The target is a 5'-deoxynucleotidase from cotton (Gossypium), possibly just one domain of it, and the binder is a 91-residue miniprotein.

Target sequence: MGSGSRIVFPCRAFSLAFLVPSFTSSTQLSLKSFLAHTSLPPTAFSFLRMASSSSSSLTNGNDINPSNDAAAPSPPSASSAIDFLTLCHRLKTTKRAGWVRRDVQNPESIADHMYRMGLMALIASDIPGIDQDKCVKMAIVHDIAEAIVGDITPSDGISKAEKSRREREALDHMCKLLGGGSRAKEIEELWMEYEENTSSEAKIVKDFDKVEMILQALEYENGKTSCS

Starting binder: MSRSERILDSLERPANAYVAKNPGSKLAPAVKLALEILKKRRKKDDDDDDDDDASDAQQAMFMELIFEIVYRLVPGSELIIEVLQDILEDD

The site centers on the target's helical stretch from Lys203 to Asn222, with Trp99, Arg102 and several loops nearby. Every structure and outcome here is a model's prediction, and none comes from the lab. Each round mutates the reference, the best binder so far, and the mutations are kept only if they improve on it.

## Round 1

What happens when the binder takes Arg41 to Leu, Glu64 to Gln, Leu65 to Val and Asp86 to Pro? The set is predicted to be very harmful, and no reliable pose emerges. In the reference, Arg41 and Asp86 form salt bridges with the target's Asp207 and Arg102, while Glu64 and Leu65 touch its Pro41 and Val211. Both bridging charges are removed, and proline may also distort the binder's fourth helix.

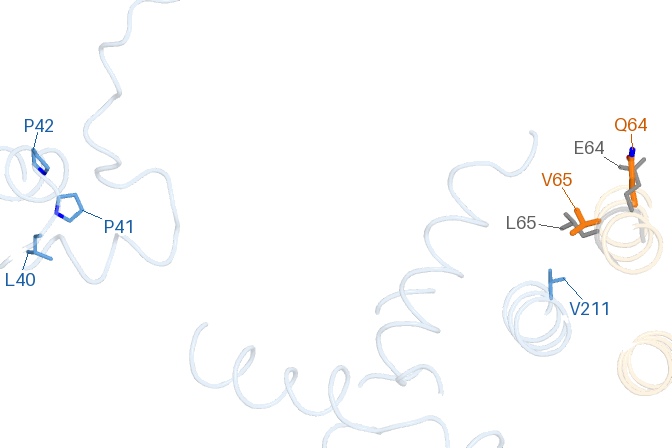
Binder Leu65 to Val and Glu64 to Gln near target Val211 and Pro41, with old side chains gray, new ones orange and target residues blue. Here and below, any dashes link polar atoms that lie close in one sampled model; some don't hold up in repeat predictions, and the text doesn't count them.

## Round 2

How does the binder fare with Asp53 to Glu, Gln58 to Arg, Glu64 to Ser and Tyr71 to Phe? Together they are predicted to be harmful. Arg58 turns a hydrogen bond with target Asp207 into a salt bridge, and Glu53 leans more fully on target Pro128. But the pose moves, Ser64 loses target Pro41, and position 71 trades target Leu35 for Phe23. Those changes may outweigh the new charge pair.

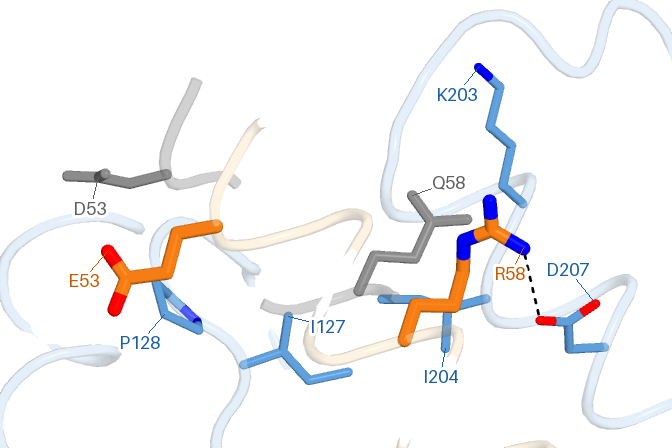
Binder Gln58 to Arg and Asp53 to Glu near target Asp207 and Pro128.

## Round 3

What follows from Ala57 to Tyr, Phe62 to Trp, Glu68 to Tyr and Pro75 to Ser? This combination is predicted to be severely harmful, leaving the binder's placement uncertain. In the reference, Ala57 sits against target Ile127, and Phe62 against target Asp207, Lys210 and Val211. Larger rings may crowd both spots. The other two positions have little contact to lose.

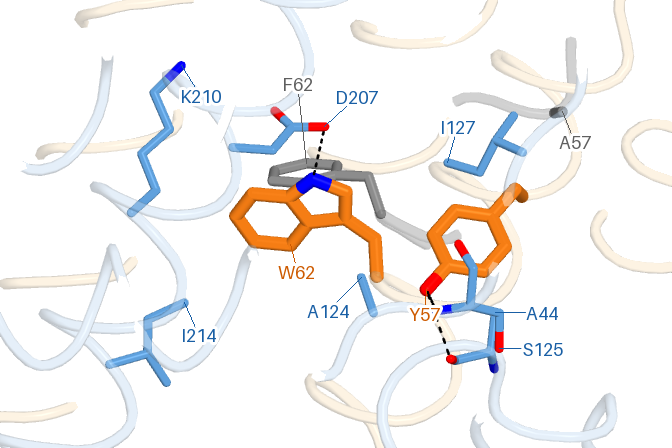
Binder Phe62 to Trp and Ala57 to Tyr near target Asp207, Lys210 and Ile127.

## Round 4

What about Met61 to Val with Ser77 to Leu? The pair is predicted to be very harmful, with no dependable pose. Met61 in the reference reaches target Ile127 and Phe208. Valine is shorter and less comfortable in a helix, so it may serve poorly here. Leucine might also disturb the loop where Ser77 grazes target Glu221.

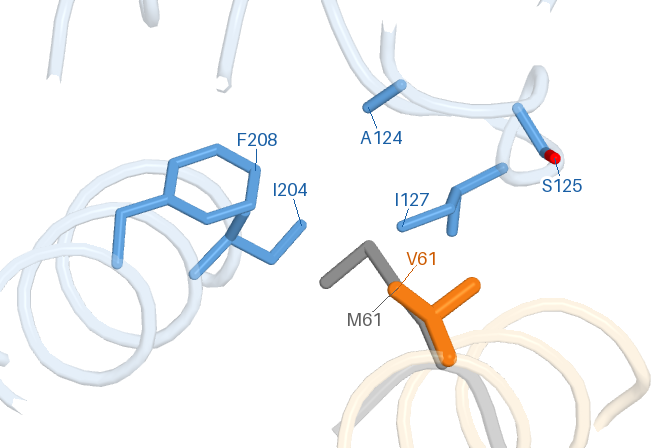
Binder Met61 to Val, overlaid on the reference pose, near target Ile127 and Phe208.

## Round 5

How do Ser77 to Tyr and Ile80 to His affect the design? They are predicted to be strongly harmful, and the model cannot place the binder with confidence. The reference's Ile80 rests on target Ala217 and Leu218 and bonds through its backbone to target Glu221. A polar ring probably suits that nonpolar patch badly, though the bulky Tyr77 could share the blame.

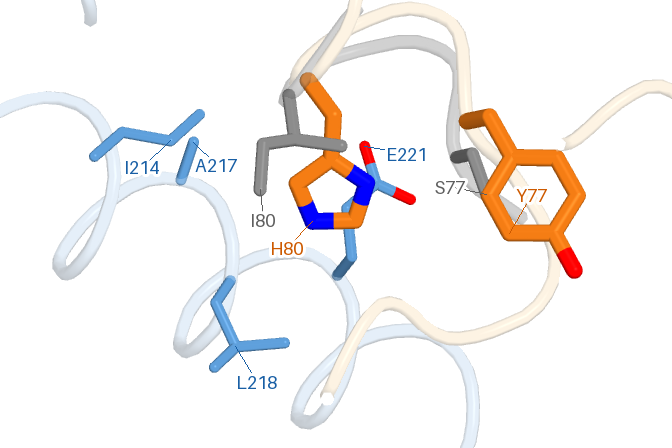
Binder Ile80 to His and Ser77 to Tyr near target Ala217, Leu218 and Glu221.

## Round 6

What if Glu64 goes to Gln and Ile80 to Gln? The change is predicted to be harmful. In an altered pose, Gln80 touches target Ile214 and Ala217 but gives up Leu218 and the backbone bond to Glu221. Gln64 loses target Pro41 as well. The result fits a preference for a nonpolar side chain at position 80, without isolating it.

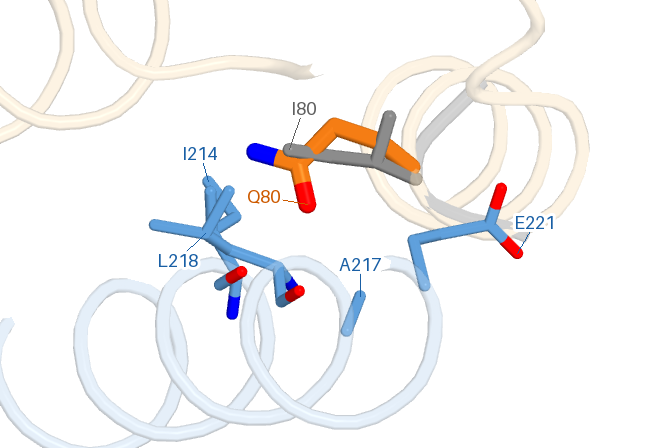
Binder Ile80 to Gln near target Ile214, Ala217, Leu218 and Glu221.

## Round 7

Where do Ser10 to Asn, Glu64 to Lys, Ile69 to Val and Leu79 to Pro lead? The four are predicted to be highly harmful, yielding no trustworthy pose. In the reference, Leu79 nestles among target Trp99, Arg102, Ala217 and Tyr220, with a backbone hydrogen bond to Glu221. Proline has less reach and no backbone NH to donate, making it a likely culprit. Shortening Ile69 may also weaken its packing on target Ile214, Leu215 and Leu218.

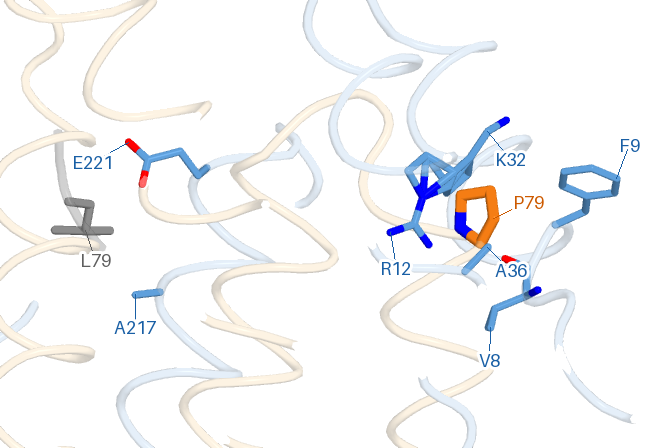
Binder Leu79 to Pro, overlaid on the reference pose, with target residues including Ala217 and Glu221.

## Round 8

What comes of Pro14 to Ile and Gly76 to Asn? These are predicted to be harmful. The binder repositions, with residue 14 moving from target Phe34 to Leu35, and its first helix gains packing on target Phe34, Phe47 and Leu48. The added contacts do not explain the decline. Asn76 only skims target Glu221, as glycine does, but may restrict the loop's backbone.

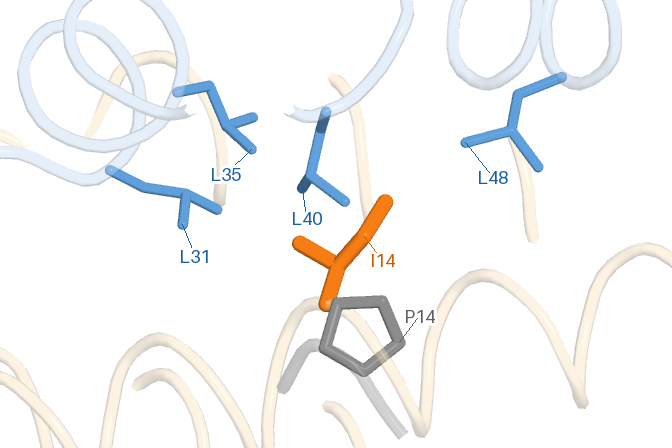
Binder Pro14 to Ile, with the old binder overlaid on the new pose, near target Leu31 and Leu35.

## Round 9

How does the binder respond to Leu27 to Gln, Glu68 to Ile, Pro75 to Val and Glu78 to Asn? The group is predicted to be harmful. Positions 27 and 68 have no lasting target contact before or after, and Asn78 keeps the backbone bond to target Glu221. As the pose changes, Val75 picks up target Thr225. The contacts offer no clear cause, though losing proline could loosen the loop.

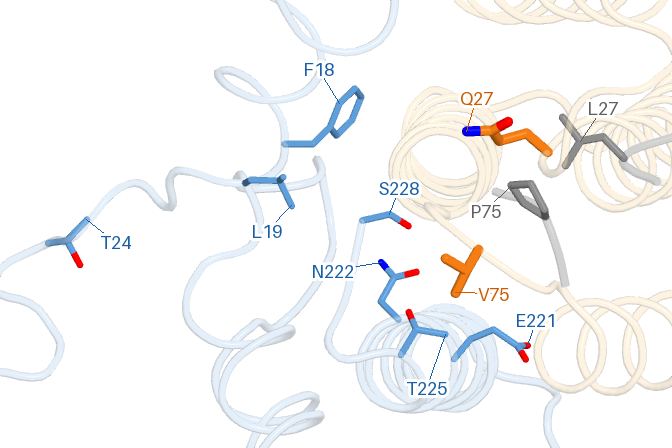
Binder Pro75 to Val and Leu27 to Gln, with target Phe18, Thr24 and Thr225.

## Round 10

What is the effect of Ser25 to Asp, Val31 to Leu, Val74 to Leu and Asp86 to Thr? It is predicted to be very harmful. The binder shifts, and Leu74 retains target Asn222 but loses Phe18. Thr86 makes a hydrogen bond to target Arg102 in place of a salt bridge, so the missing negative charge may matter. Neither Asp25 nor Leu31 holds a target contact.

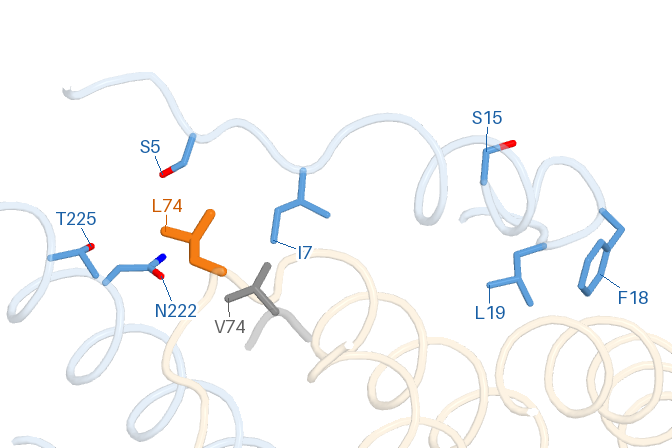
Binder Val74 to Leu near target Phe18 and Asn222.

## Round 11

What do Glu68 to Lys, Ile69 to Val, Leu84 to Phe and Ile87 to Leu do together? They are predicted to be harmful. Phe84 and Leu87 still meet target Ile214, and Lys68 has no stable partner. The shorter Val69 loses target Leu215, while in the changed pose Ala57 leaves target Ile127. Even swaps among nonpolar residues seem able to spoil the fit.

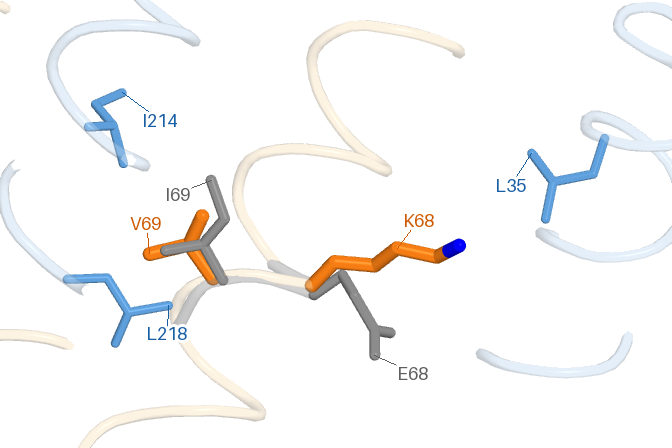
Binder Ile69 to Val and Glu68 to Lys, with the old binder overlaid on the new pose, near target Ile214 and Leu218.

## Round 12

And Gln58 to Leu, Glu64 to Asp, Leu65 to Ile and Leu73 to Asn? This set is predicted to be harmful. Leu58 still lies against target Lys203 and Ile204, but its side chain cannot hydrogen bond to Asp207, a plausible cost. Ile65 keeps target Val211 and Asn73 touches target Leu218. The pose also moves, with Asp64 losing target Pro41 and Met61 losing target Ile127.

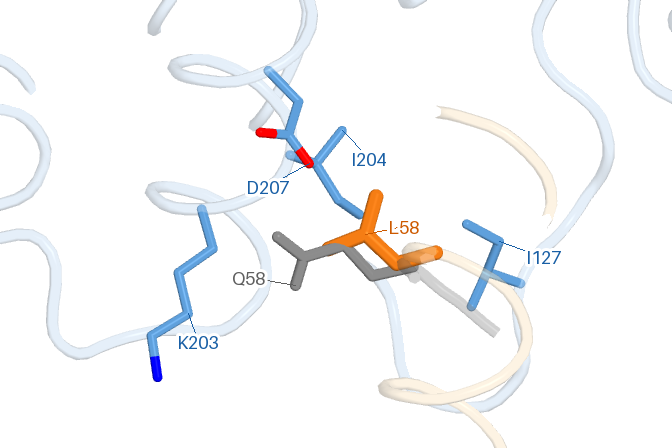
Binder Gln58 to Leu near target Lys203, Ile204 and Asp207.

## Round 13

How do Tyr18 to Phe and Leu65 to Gln compare with the reference? The pair is predicted to be harmless but brings no gain, so the starting design stays. In a different pose, Phe18 adds target Ser30 and Phe34 to its contact with Leu31. Gln65 still lies against target Val211, suggesting that this spot accepts a polar side chain, unless Phe18 offsets a loss.

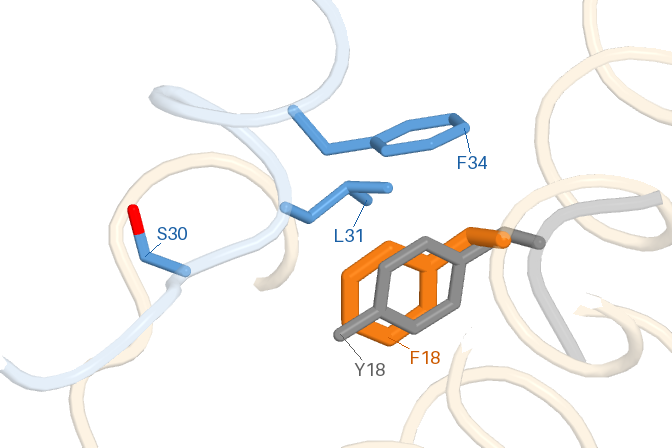
Binder Tyr18 to Phe, with the old binder overlaid on the new pose, near target Ser30, Leu31 and Phe34.

## Round 14

What results from Glu64 to Asp, Phe67 to Tyr, Leu79 to Glu and Ile80 to Arg? The mutations are predicted to be severely harmful, and no convincing pose remains. Leu79 and Ile80 in the reference cover a largely nonpolar surface that includes target Trp99, Ala217 and Leu218. Burying two charges there would cost them their surrounding water, which probably accounts for much of the damage.

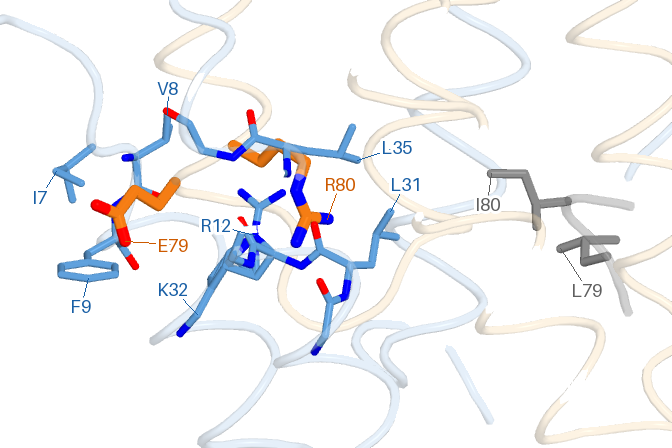
Binder Leu79 to Glu and Ile80 to Arg, overlaid on the reference pose, with target residues including Phe9, Arg12 and Lys32.

## Round 15

What happens with Ile80 to Val and Asp86 to Glu? The pair is predicted to be helpful and becomes the new reference. Val80 keeps nonpolar packing on target Ala217 and Leu218, and Glu86 keeps the salt bridge to target Arg102. A smaller side chain at 80 or a longer reach at 86 may ease the fit, but the contacts show no obvious gain. Met61 even loses target Ile127, and Glu78 approaches the like-charged target Glu221.

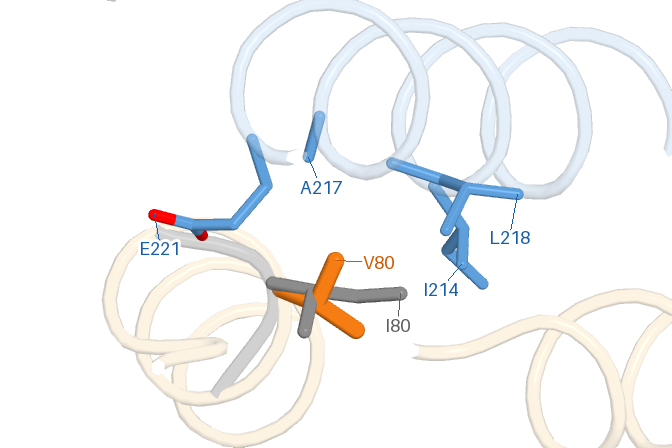
Binder Ile80 to Val near target Ala217 and Leu218.

## Round 16

With Val80 and Glu86 in place, what do Arg3 to His, Ser10 to Asp, Pro14 to Asp and Gln58 to Arg bring? They are predicted to be helpful, and all four enter the reference. Arg58 keeps its packing on target Lys203 and Ile204 and replaces the hydrogen bond to Asp207 with a salt bridge. The pose adjusts, with Asp14 gaining target Cys11 and Ile66 gaining target Val211, while His3 and Asp10 hold no contact. The charge pair is an appealing explanation, but Arg58 also appears in the losing variant of round 2, so it guarantees nothing.

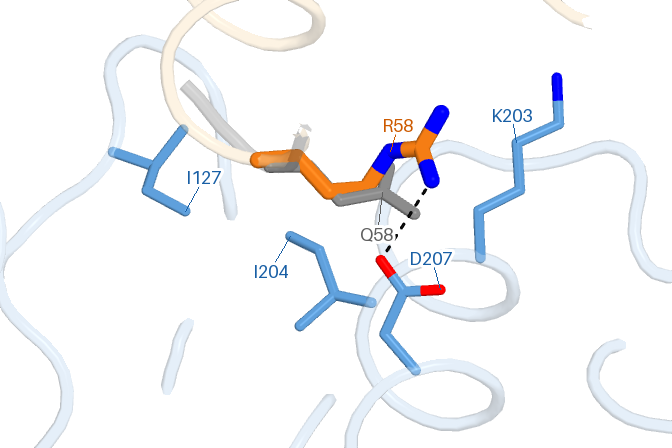
Binder Gln58 to Arg, with the old binder overlaid on the new pose, near target Lys203, Ile204 and Asp207.

## Round 17

How does this reference take Ala54 to Gln and Met61 to Gln? The two are predicted to be harmless, with no advantage, and are not kept. Gln54 retains target Ile130, adds Ile127, and hydrogen bonds to target Ser200 and the backbone of Pro128. Gln61, long and unbranched like methionine, still reaches target Phe208. The new bonds may merely repay the cost of burying polar groups.

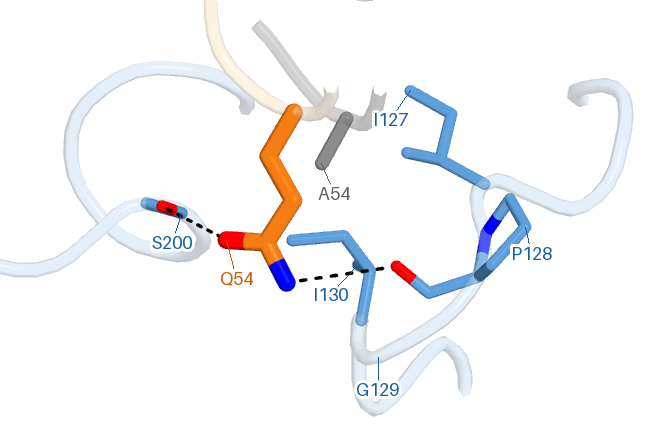
Binder Ala54 to Gln near target Ile127, Pro128, Ile130 and Ser200.

## What this target wants

The best design comes from round 16 and carries His3, Asp10, Asp14, Arg58, Val80 and Glu86. It is predicted to be much better than the start, with a confidently modelled interface.

Final binder: MSHSERILDDLERDANAYVAKNPGSKLAPAVKLALEILKKRRKKDDDDDDDDDASDARQAMFMELIFEIVYRLVPGSELVIEVLQEILEDD

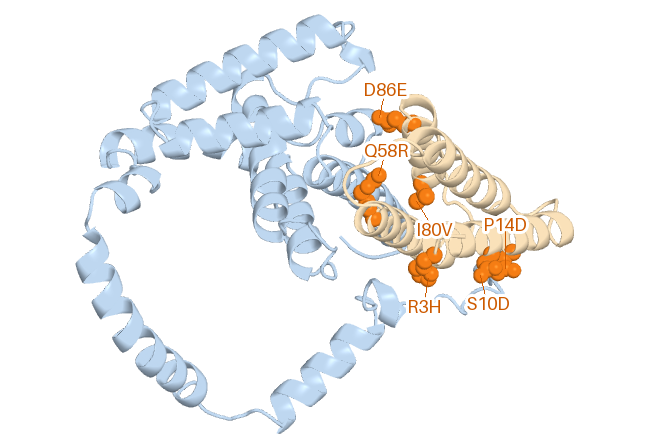
The final complex, with the target pale blue, the binder pale orange and side chains that differ from the start as orange spheres.

The predictions favor a nonpolar core on the binder's third and fourth helices. Phe62 and Ile66 cover target Val211, while Ile69, Val83, Leu84 and Ile87 gather around target Ile214. Leu79 fills the space by target Trp99 and Tyr220, and a compact aliphatic residue at 80 sits on target Ala217 and Leu218. The backbone of binder residues 78 to 80 bonds to target Glu221.

Around that core, they favor complementary charges. The binder's Arg41 and Arg58 pair with target Asp207, its Glu82 and Glu86 with target Arg102, and its Asp48 and Asp91 with target Lys203 and Lys210. Binder positions 54, 61 and 65 appear to tolerate glutamine, while the first helix changes partners between poses and is a less certain guide.

The predictions argue against polar or charged residues at binder positions 79 and 80, proline in the fourth helix, larger rings at 57 and 62, shortening Ile69, and losing the acid at 86 or the polar contact at 58. Because every round combines mutations, each of these preferences remains an inference.